# Side-chain requirements of a nanobody interface with a START-like domain

A phenylalanine on one strand of the target, a START-like domain-containing protein from the Bacteroidota/Chlorobiota group, marked the site studied here. Nearby lay a proline and a leucine-bearing loop, and to one side a helical surface carrying both acidic and basic residues. The binder was a 124-residue nanobody.

Target sequence: MFLVLDFYYIFNILKKNHLMSKQKFVGEYPINASRKMLFPYLSTASGLCEWFADDVNINNINKTLIFIVDGEERIARIDSVKKNRHVKFSFLEDGEVKKDHDYLEFRLEINELTQSVFIRIVEYTETDDLEESFQIWDNLLSQLKEIIGA

Starting nanobody: QVKLEESGGGSVQTGGSLRLTCAASGRTSSIRFMGWFRQAPGKEREFVSGIFVSNGFAGYADSVKGRFTISRDNAKNTVDLQMNSLKPEDTAIYYCAADRVQRFSSKAEEYDYWGQGTQVTVSS

This is the structural model for those sequences.
């Protein structure tokens, strides 16, 4: 049964690759707070661990953040930052930012029509369902709003 | 595929009120933001109001702030536009639109689905 074993092996690889392919989530969320008040919650270990992760540690030698979610570590480098405007995290694999790496970006903008501050989230990572990503981010941003009283 | 159907249009005198309803059917779970646009004769289609499906945050064009209220009913998949203190300048065809992206969509080109429109006429 050589062909059957090869079929199951190939089928599982294709299914895993299909189910585990990287996708980009994009969403905007209104927050009733200033960009200056919000930015530490998006850009610092102490701020992020209040709503985004179970714990966040800084490695000052490597200039990395270590996110801990459900006991799993994810290590990121701050790829770009502009105070009170945006921050982008590039996730490391084996100590490196590899080609097609995972990333997470927060942007703070004022919508001219509403005059409200919005957090724009871009998350590029392996997921099998962007609808689940929407639900997760809805819950996370709801928690952030509660913490800051917005 | 999402279908949008407006209702509630008609004629009223200046100072009157109308309530427009947009009913969404089909694959409505993909809708993230819903908006109302209007187009008066000889003018471009303009944003009136919009609302996030998930959290109910709403916004309004300056010309309608304080007079119009947008609301949603996720159980019925409807969005209403309560229009009070109507003026002749509010006379237009009103269009419901839906966007599948989680964003405040104030530009018509951002919307994936459109209704057929309902006429609102405000006489002096």
């Amino acid at each position: 049964m050589f062909l059957v074993l090869d079929f199951y092996y190939i089928f599982n690889i294709l299914k895993k690759n299909h189910l585990m392919s990287k996708q980009k989530f994009v969403g905007e969320y209104p927050i009733n707070a200033s960009r200056k008040m919000l930015f530490p919650y998006l850009s610092t270990a102490s701020g992020l661990c209040e709503w985004f992760a179970d714990d966040v540690n800084i490695n000052n030698i490597n200039k990395t953040l270590i996110f801990i979610v459900d006991g799993e570590e994810r290590i990121a480098r701050i790829d770009s930052v502009k105070k009170n405007r945006h921050v982008k995290f590039s996730f490391l694999e084996d100590g490196e930012v590899k080609k097609d790496h995972d990333y997470l970006e927060f942007r703070l903008e004022i919508n001219e029509l509403t005059q409200s501050v919005f957090i724009r989230i871009v998350e590029y990572t392996e997921t099998d369902d962007l609808e689940e990503s929407f639900q997760i981010w809805d819950n996370l941003l709801s928690q952030l709003k509660e913490i800051i009283g917005a | 595929q999402v279908k949008l159907e407006e209702s509630g249009g008609g004629s009223v005198q200046t100072g009157g009120s109308l309530r427009l309803t947009c009913a969404a059917s089909g694959r409505t779970s993909s809708i993230r933001f819903m908006g109302w646009f209007r187009q008066a004769p000889g003018k471009e289609r303009e944003f009136v109001s919009g609302i996030f499906v998930s959290n109910g945050f709403a916004g309004y064009a300056d010309s309608v702030k304080g007079r119009f209220t947008i609301s949603r009913d996720n159980a019925k998949n409807t969005v209403d536009l309560q229009m009070n203190s109507l003026k002749p300048e509010d006379t237009a065809i009103y269009y419901c639109a839906a966007d599948r992206v989680q964003r405040f969509s104030s530009k018509a080109e951002e919307y994936d689905y459109w209704g057929q429109g309902t006429q609102v006429t405000v006489s002096s």

Every structure and outcome below reflects a computed view of the interface, not a laboratory measurement. Each variant was made from, and compared with, the best design so far, termed the parent sequence. Numbering runs sequentially along each chain and follows no antibody scheme.

## 1. Variant Q102G

Gln102, in the binder's CDR3, lay against target Gly27, Tyr29 and Phe134 and shared a backbone hydrogen bond with Glu28. In the prediction, Q102G seemed to hurt binding severely. No reliable pose emerged, perhaps because glycine removed side-chain packing and loosened the loop.

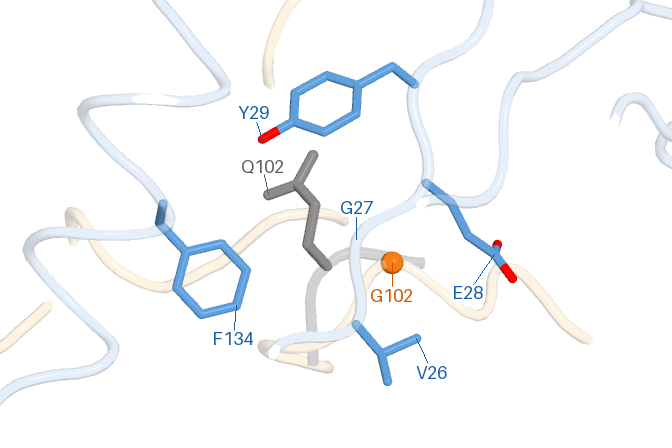
Q102G beside target Gly27, Glu28, Tyr29 and Phe134, with the old side chain gray, the new residue orange and the target blue. Dashes in these pictures mark polar contacts in a single prediction; the discussion ignores those that don't recur across predictions.

## 2. Variant G56L

Gly56, in CDR2, had no consistent contact with the target. G56L left the binder's predicted hold far looser than that of the parent sequence. The complex became uncertain, which lost contacts cannot explain; the loop may need a backbone shape that favors glycine.

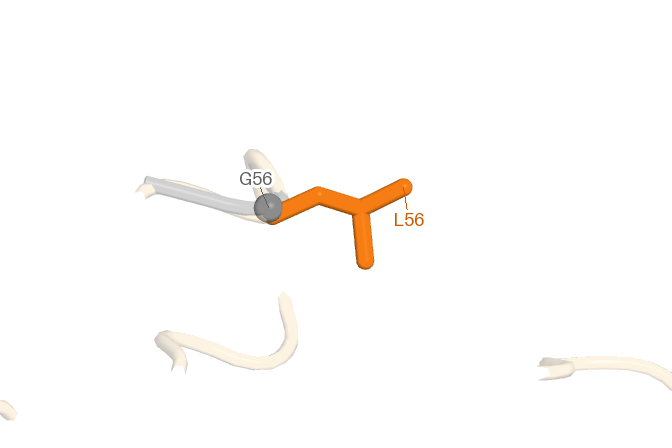
G56L overlaid on the parent pose, with no target residue near enough to draw.

## 3. Variant R32H, F104W

Arg32, in CDR1, formed a salt bridge with target Glu131 and leaned on Phe134, while Phe104, in CDR3, covered target Leu113, Thr114 and Phe118. Together, R32H and F104W made modelled binding much weaker. Neither new residue could be placed with confidence, and lost charge or added bulk could each have been responsible.

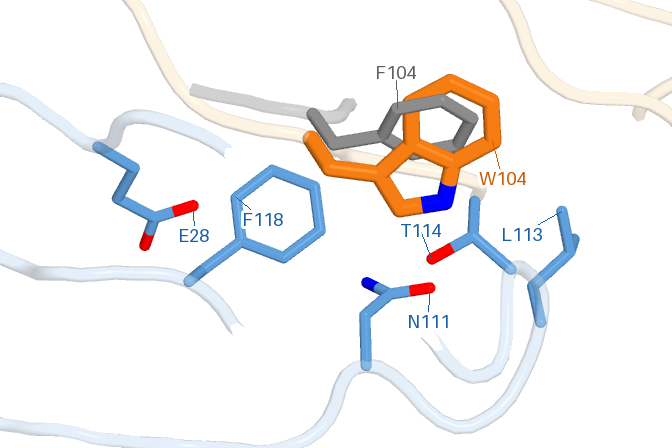
F104W overlaid on the parent pose, near target Leu113, Thr114 and Phe118.

## 4. Variant F57T

Phe57, in CDR2, rested on target Pro30, Thr114, Ser116 and Phe118. For the F57T variant, computed binding was far weaker than that of the parent sequence. Its docking was unresolved, and the small, polar threonine probably could not cover this patch as the ring had.

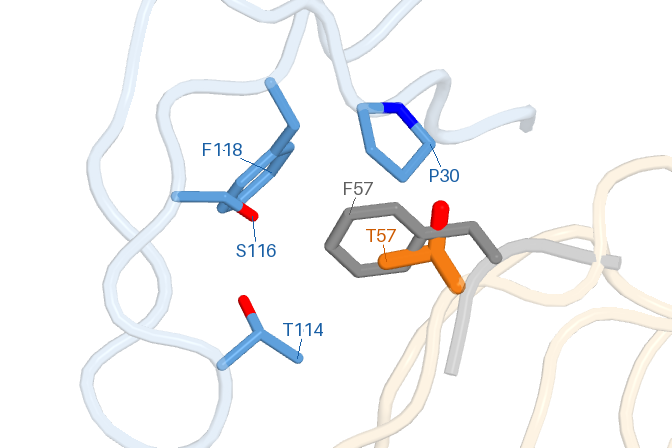
F57T with target Pro30, Thr114, Ser116 and Phe118.

## 5. Variant Q102I

Isoleucine replaced binder Gln102, which ran along target Gly27 to Tyr29 and reached Phe134. The edit appeared to harm predicted binding greatly, leaving no dependable pose. Taken with the glycine result, this suggested that glutamine's particular shape or polarity mattered beside the target strand.

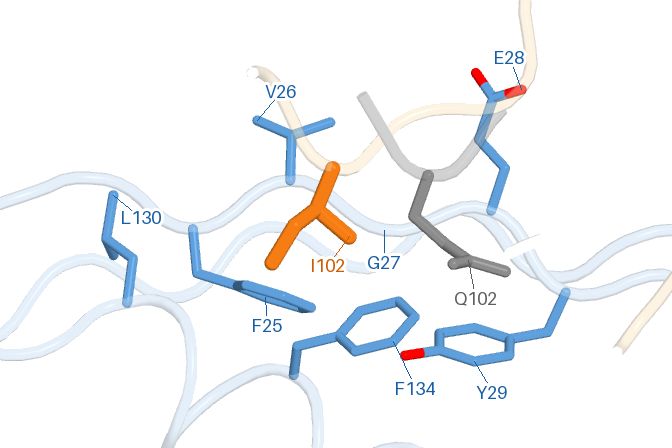
Q102I with target Gly27, Glu28, Tyr29 and Phe134.

## 6. Variant F104D

This edit exchanged binder Phe104, seated on target Leu113, Thr114 and Phe118, for aspartate. It left the modelled grip much looser. No clear arrangement was found, plausibly because a short carboxylate gives up ring packing and is costly to bury against a largely nonpolar surface.

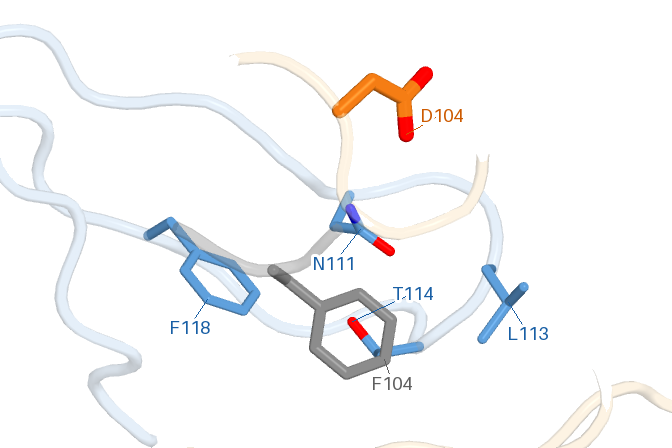
F104D overlaid on the parent pose, near target Asn111, Leu113, Thr114 and Phe118.

## 7. Variant F57R, G59A

Binder Phe57 covered the target patch around Pro30 and Phe118, and binder Gly59 grazed target Leu113 and Thr114. F57R with G59A made expected binding far weaker. The new contacts were indeterminate. Losing the ring may have sufficed, although crowding by alanine could not be excluded.

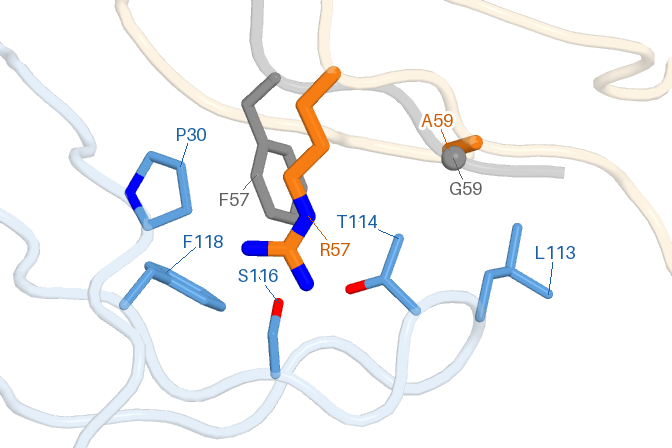
F57R and G59A with target Pro30, Leu113, Thr114 and Phe118.

## 8. Variant F57L

Leucine was substituted for binder Phe57, over target Pro30, Thr114, Ser116 and Phe118. This variant's predicted binding fell far below that of the parent sequence, and its pose was doubtful. Hydrophobicity alone thus seemed insufficient where a flat aromatic face had met the proline ring.

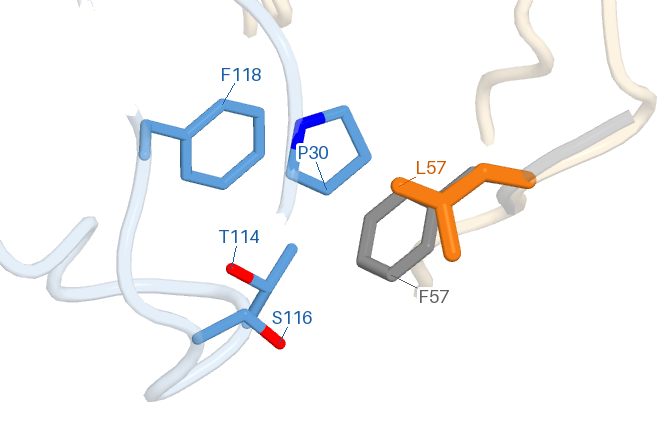
F57L overlaid on the parent pose, near target Pro30, Thr114, Ser116 and Phe118.

## 9. Variant N55Y, Q102W

Aromatic residues replaced Asn55 of CDR2, which brushed target Pro30 and Lys145, and binder Gln102, which adjoined target Tyr29 and Phe134. By computation, the pair seemed to impair binding heavily. No trustworthy complex resulted. The earlier edits at position 102 pointed to the loss of glutamine, but tyrosine's share remained unknown.

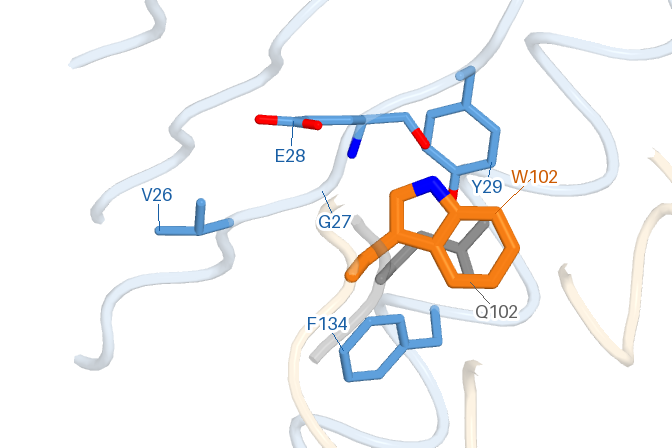
Q102W overlaid on the parent pose, near target Gly27, Glu28, Tyr29 and Phe134.

## 10. Variant F52N, F57W

Phe52 and Phe57, both in CDR2, pressed jointly on target Pro30 and Phe118. F52N with F57W left the predicted hold far looser and the orientation unsettled. Asparagine presumably removed nonpolar surface, while tryptophan may have been too large; the effects were not separated.

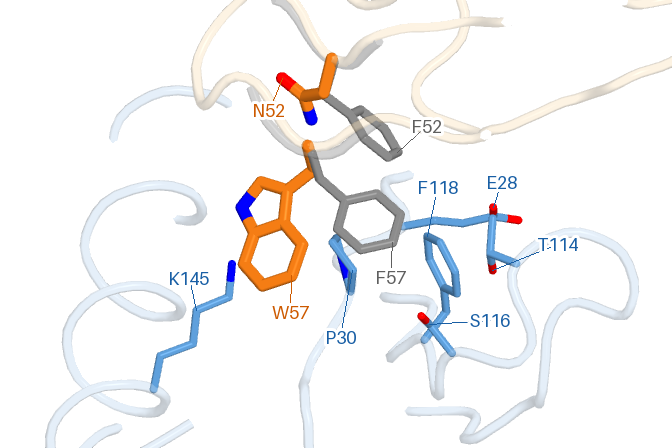
F52N and F57W overlaid on the parent pose, near target Pro30, Ser116 and Phe118.

## 11. Variant N55D, R100V

Binder Asn55 only skimmed target Pro30 and Lys145, and Arg100, in CDR3, had no lasting target partner. N55D with R100V made predicted binding much stronger, and this variant became the parent sequence. Asp55 formed a salt bridge with target Lys145, Val100 lightly touched target Phe134, and binder Arg32 gained a salt bridge with target Asp138. Better charge pairing along the helix was a likely cause, though neither edit could be credited alone.

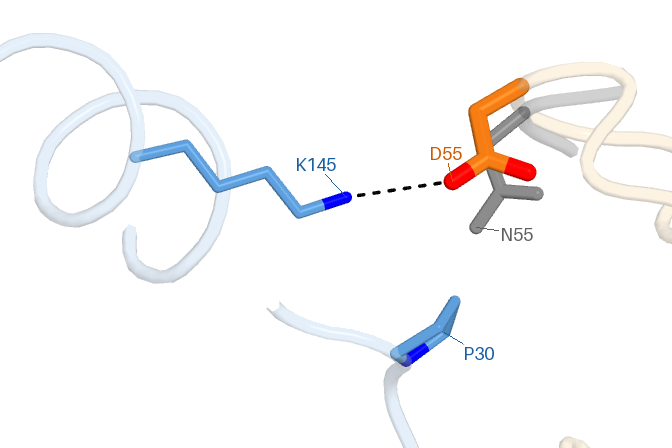
N55D with target Pro30 and Lys145.

## 12. Variant S54D

Ser54, in CDR2, made marginal contact with target Asp138. For the S54D variant, modelled binding was far weaker than that of the new parent sequence. No firm pose was obtained, probably because the added carboxylate was repelled by target Asp138 and perhaps by the binder's own Asp55.

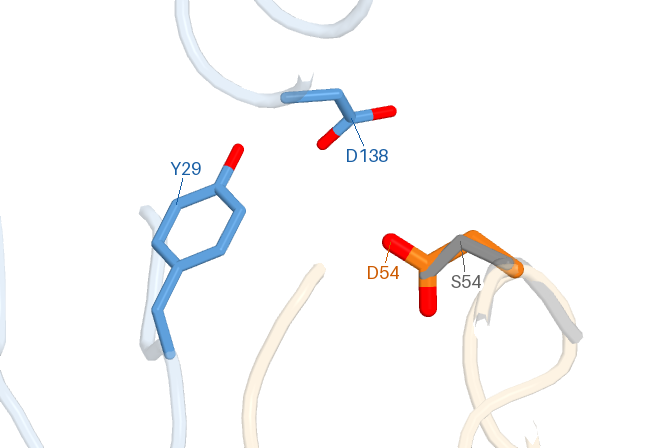
S54D with target Tyr29 and Asp138.

## 13. Variant S30A, R103Y

Ser30, in CDR1, just reached target Glu131, and Arg103, in CDR3, lay against target Glu28. S30A with R103Y appeared to reduce computed binding sharply. The interface was left undefined. Removing a positive charge beside Glu28 was one plausible cause, but the serine may also have mattered.

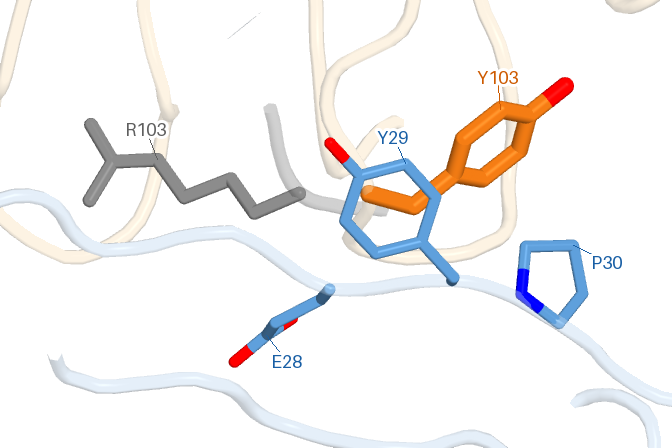
R103Y with target Glu28, Tyr29 and Pro30.

## 14. Variant S54Y

Tyrosine replaced binder Ser54, at the edge of target Asp138. The edit left the predicted hold tighter and was carried into the parent sequence. Tyr54 settled against target Tyr29 and Asp138, apparently adding contact surface without the negative charge that aspartate had brought.

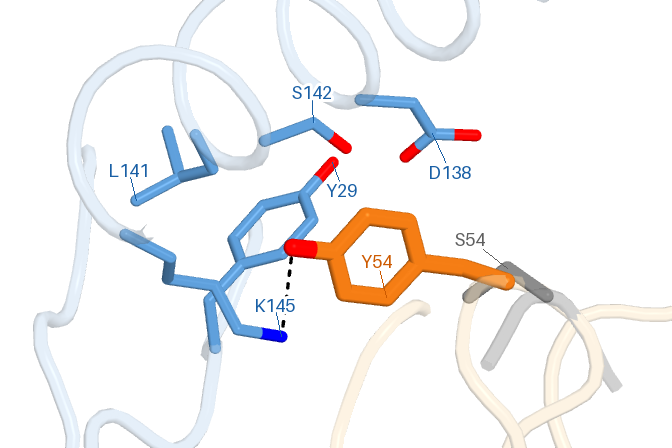
S54Y with target Tyr29, Asp138, Leu141, Ser142 and Lys145.

## 15. Variant R32K, F52M

Binder Arg32 now paired with target Asp138 while resting on Phe134, and binder Phe52 met target Pro30 and Phe118. R32K with F52M made expected binding much weaker, with no convincing pose. Although charge and hydrophobicity were retained, the flat guanidinium group, the aromatic ring or both may have been needed.

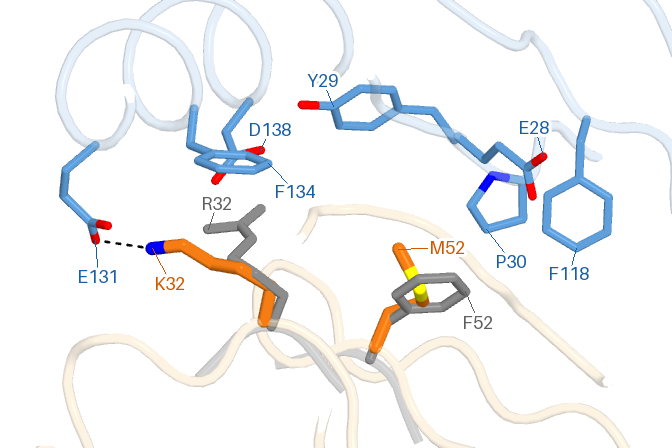
R32K and F52M with target Pro30, Phe118, Phe134 and Asp138.

## 16. Variant S30P, D55E

Binder Ser30 grazed target Glu131, and binder Asp55 held the salt bridge to target Lys145. With S30P and D55E, predicted binding was far weaker than that of the parent sequence. The new proline kept the faint Glu131 contact. Glu55, however, gave up the bridge and lay on target Tyr29 and Pro30, near the like-charged Asp138, while binder Tyr54 lost its packing. The longer acid probably misplaced its charge, although proline could also have contributed.

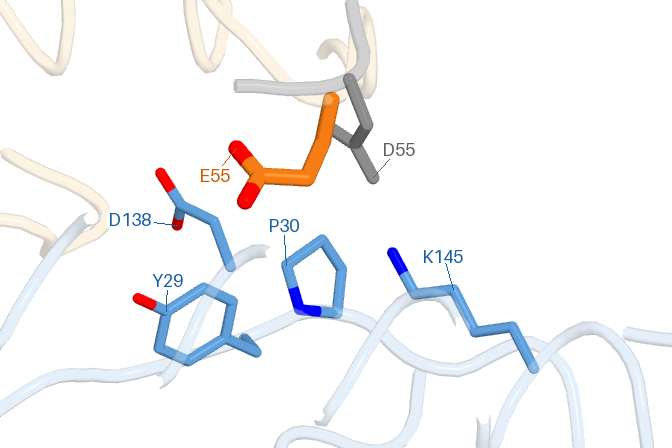
D55E with target Tyr29, Pro30, Asp138 and Lys145.

## The resulting design and the target's preferences

The best design carried N55D, R100V and S54Y, and was predicted to bind far better than the starting nanobody. Its confidently modelled interface also included a hydrogen bond from binder Ser29 to target Glu131.

Final sequence: QVKLEESGGGSVQTGGSLRLTCAASGRTSSIRFMGWFRQAPGKEREFVSGIFVYDGFAGYADSVKGRFTISRDNAKNTVDLQMNSLKPEDTAIYYCAADVVQRFSSKAEEYDYWGQGTQVTVSS

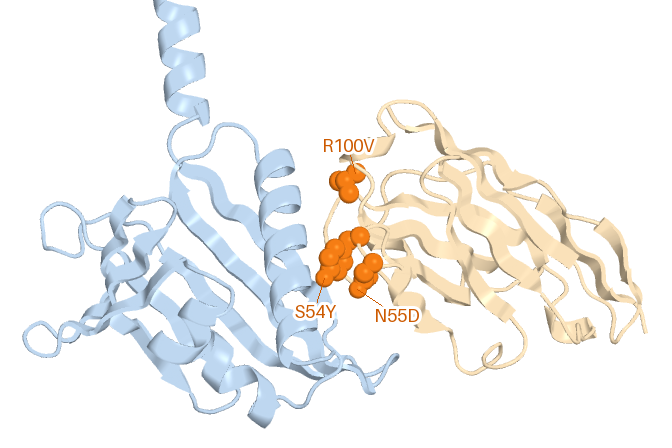
The final complex, with the target pale blue, the binder pale orange and side chains that differ from the start as orange spheres.

The predictions favored phenylalanine at binder positions 52, 57 and 104, covering the target surface formed by Pro30, Leu113, Thr114 and Phe118. The evidence was firmest at 57, since position 52 was edited only in pairs; framework Phe47, against target Leu113, went untested. Along the target strand at Glu28, they favored binder Gln102 and, less certainly, Arg103.

Against the helix, the preferred arrangement paired binder Arg32 with target Asp138 and binder Asp55 with target Lys145, alongside an uncharged aromatic at binder position 54. Val100 accompanied these, but its own contribution was never isolated. The predictions argued against acids at binder positions 54 and 104, bulk at Gly56, replacement of Gln102 or Phe57 and, more tentatively, a longer acid at 55. Overall, they favored preserving the aromatic core while adding packing and matched charges beside it.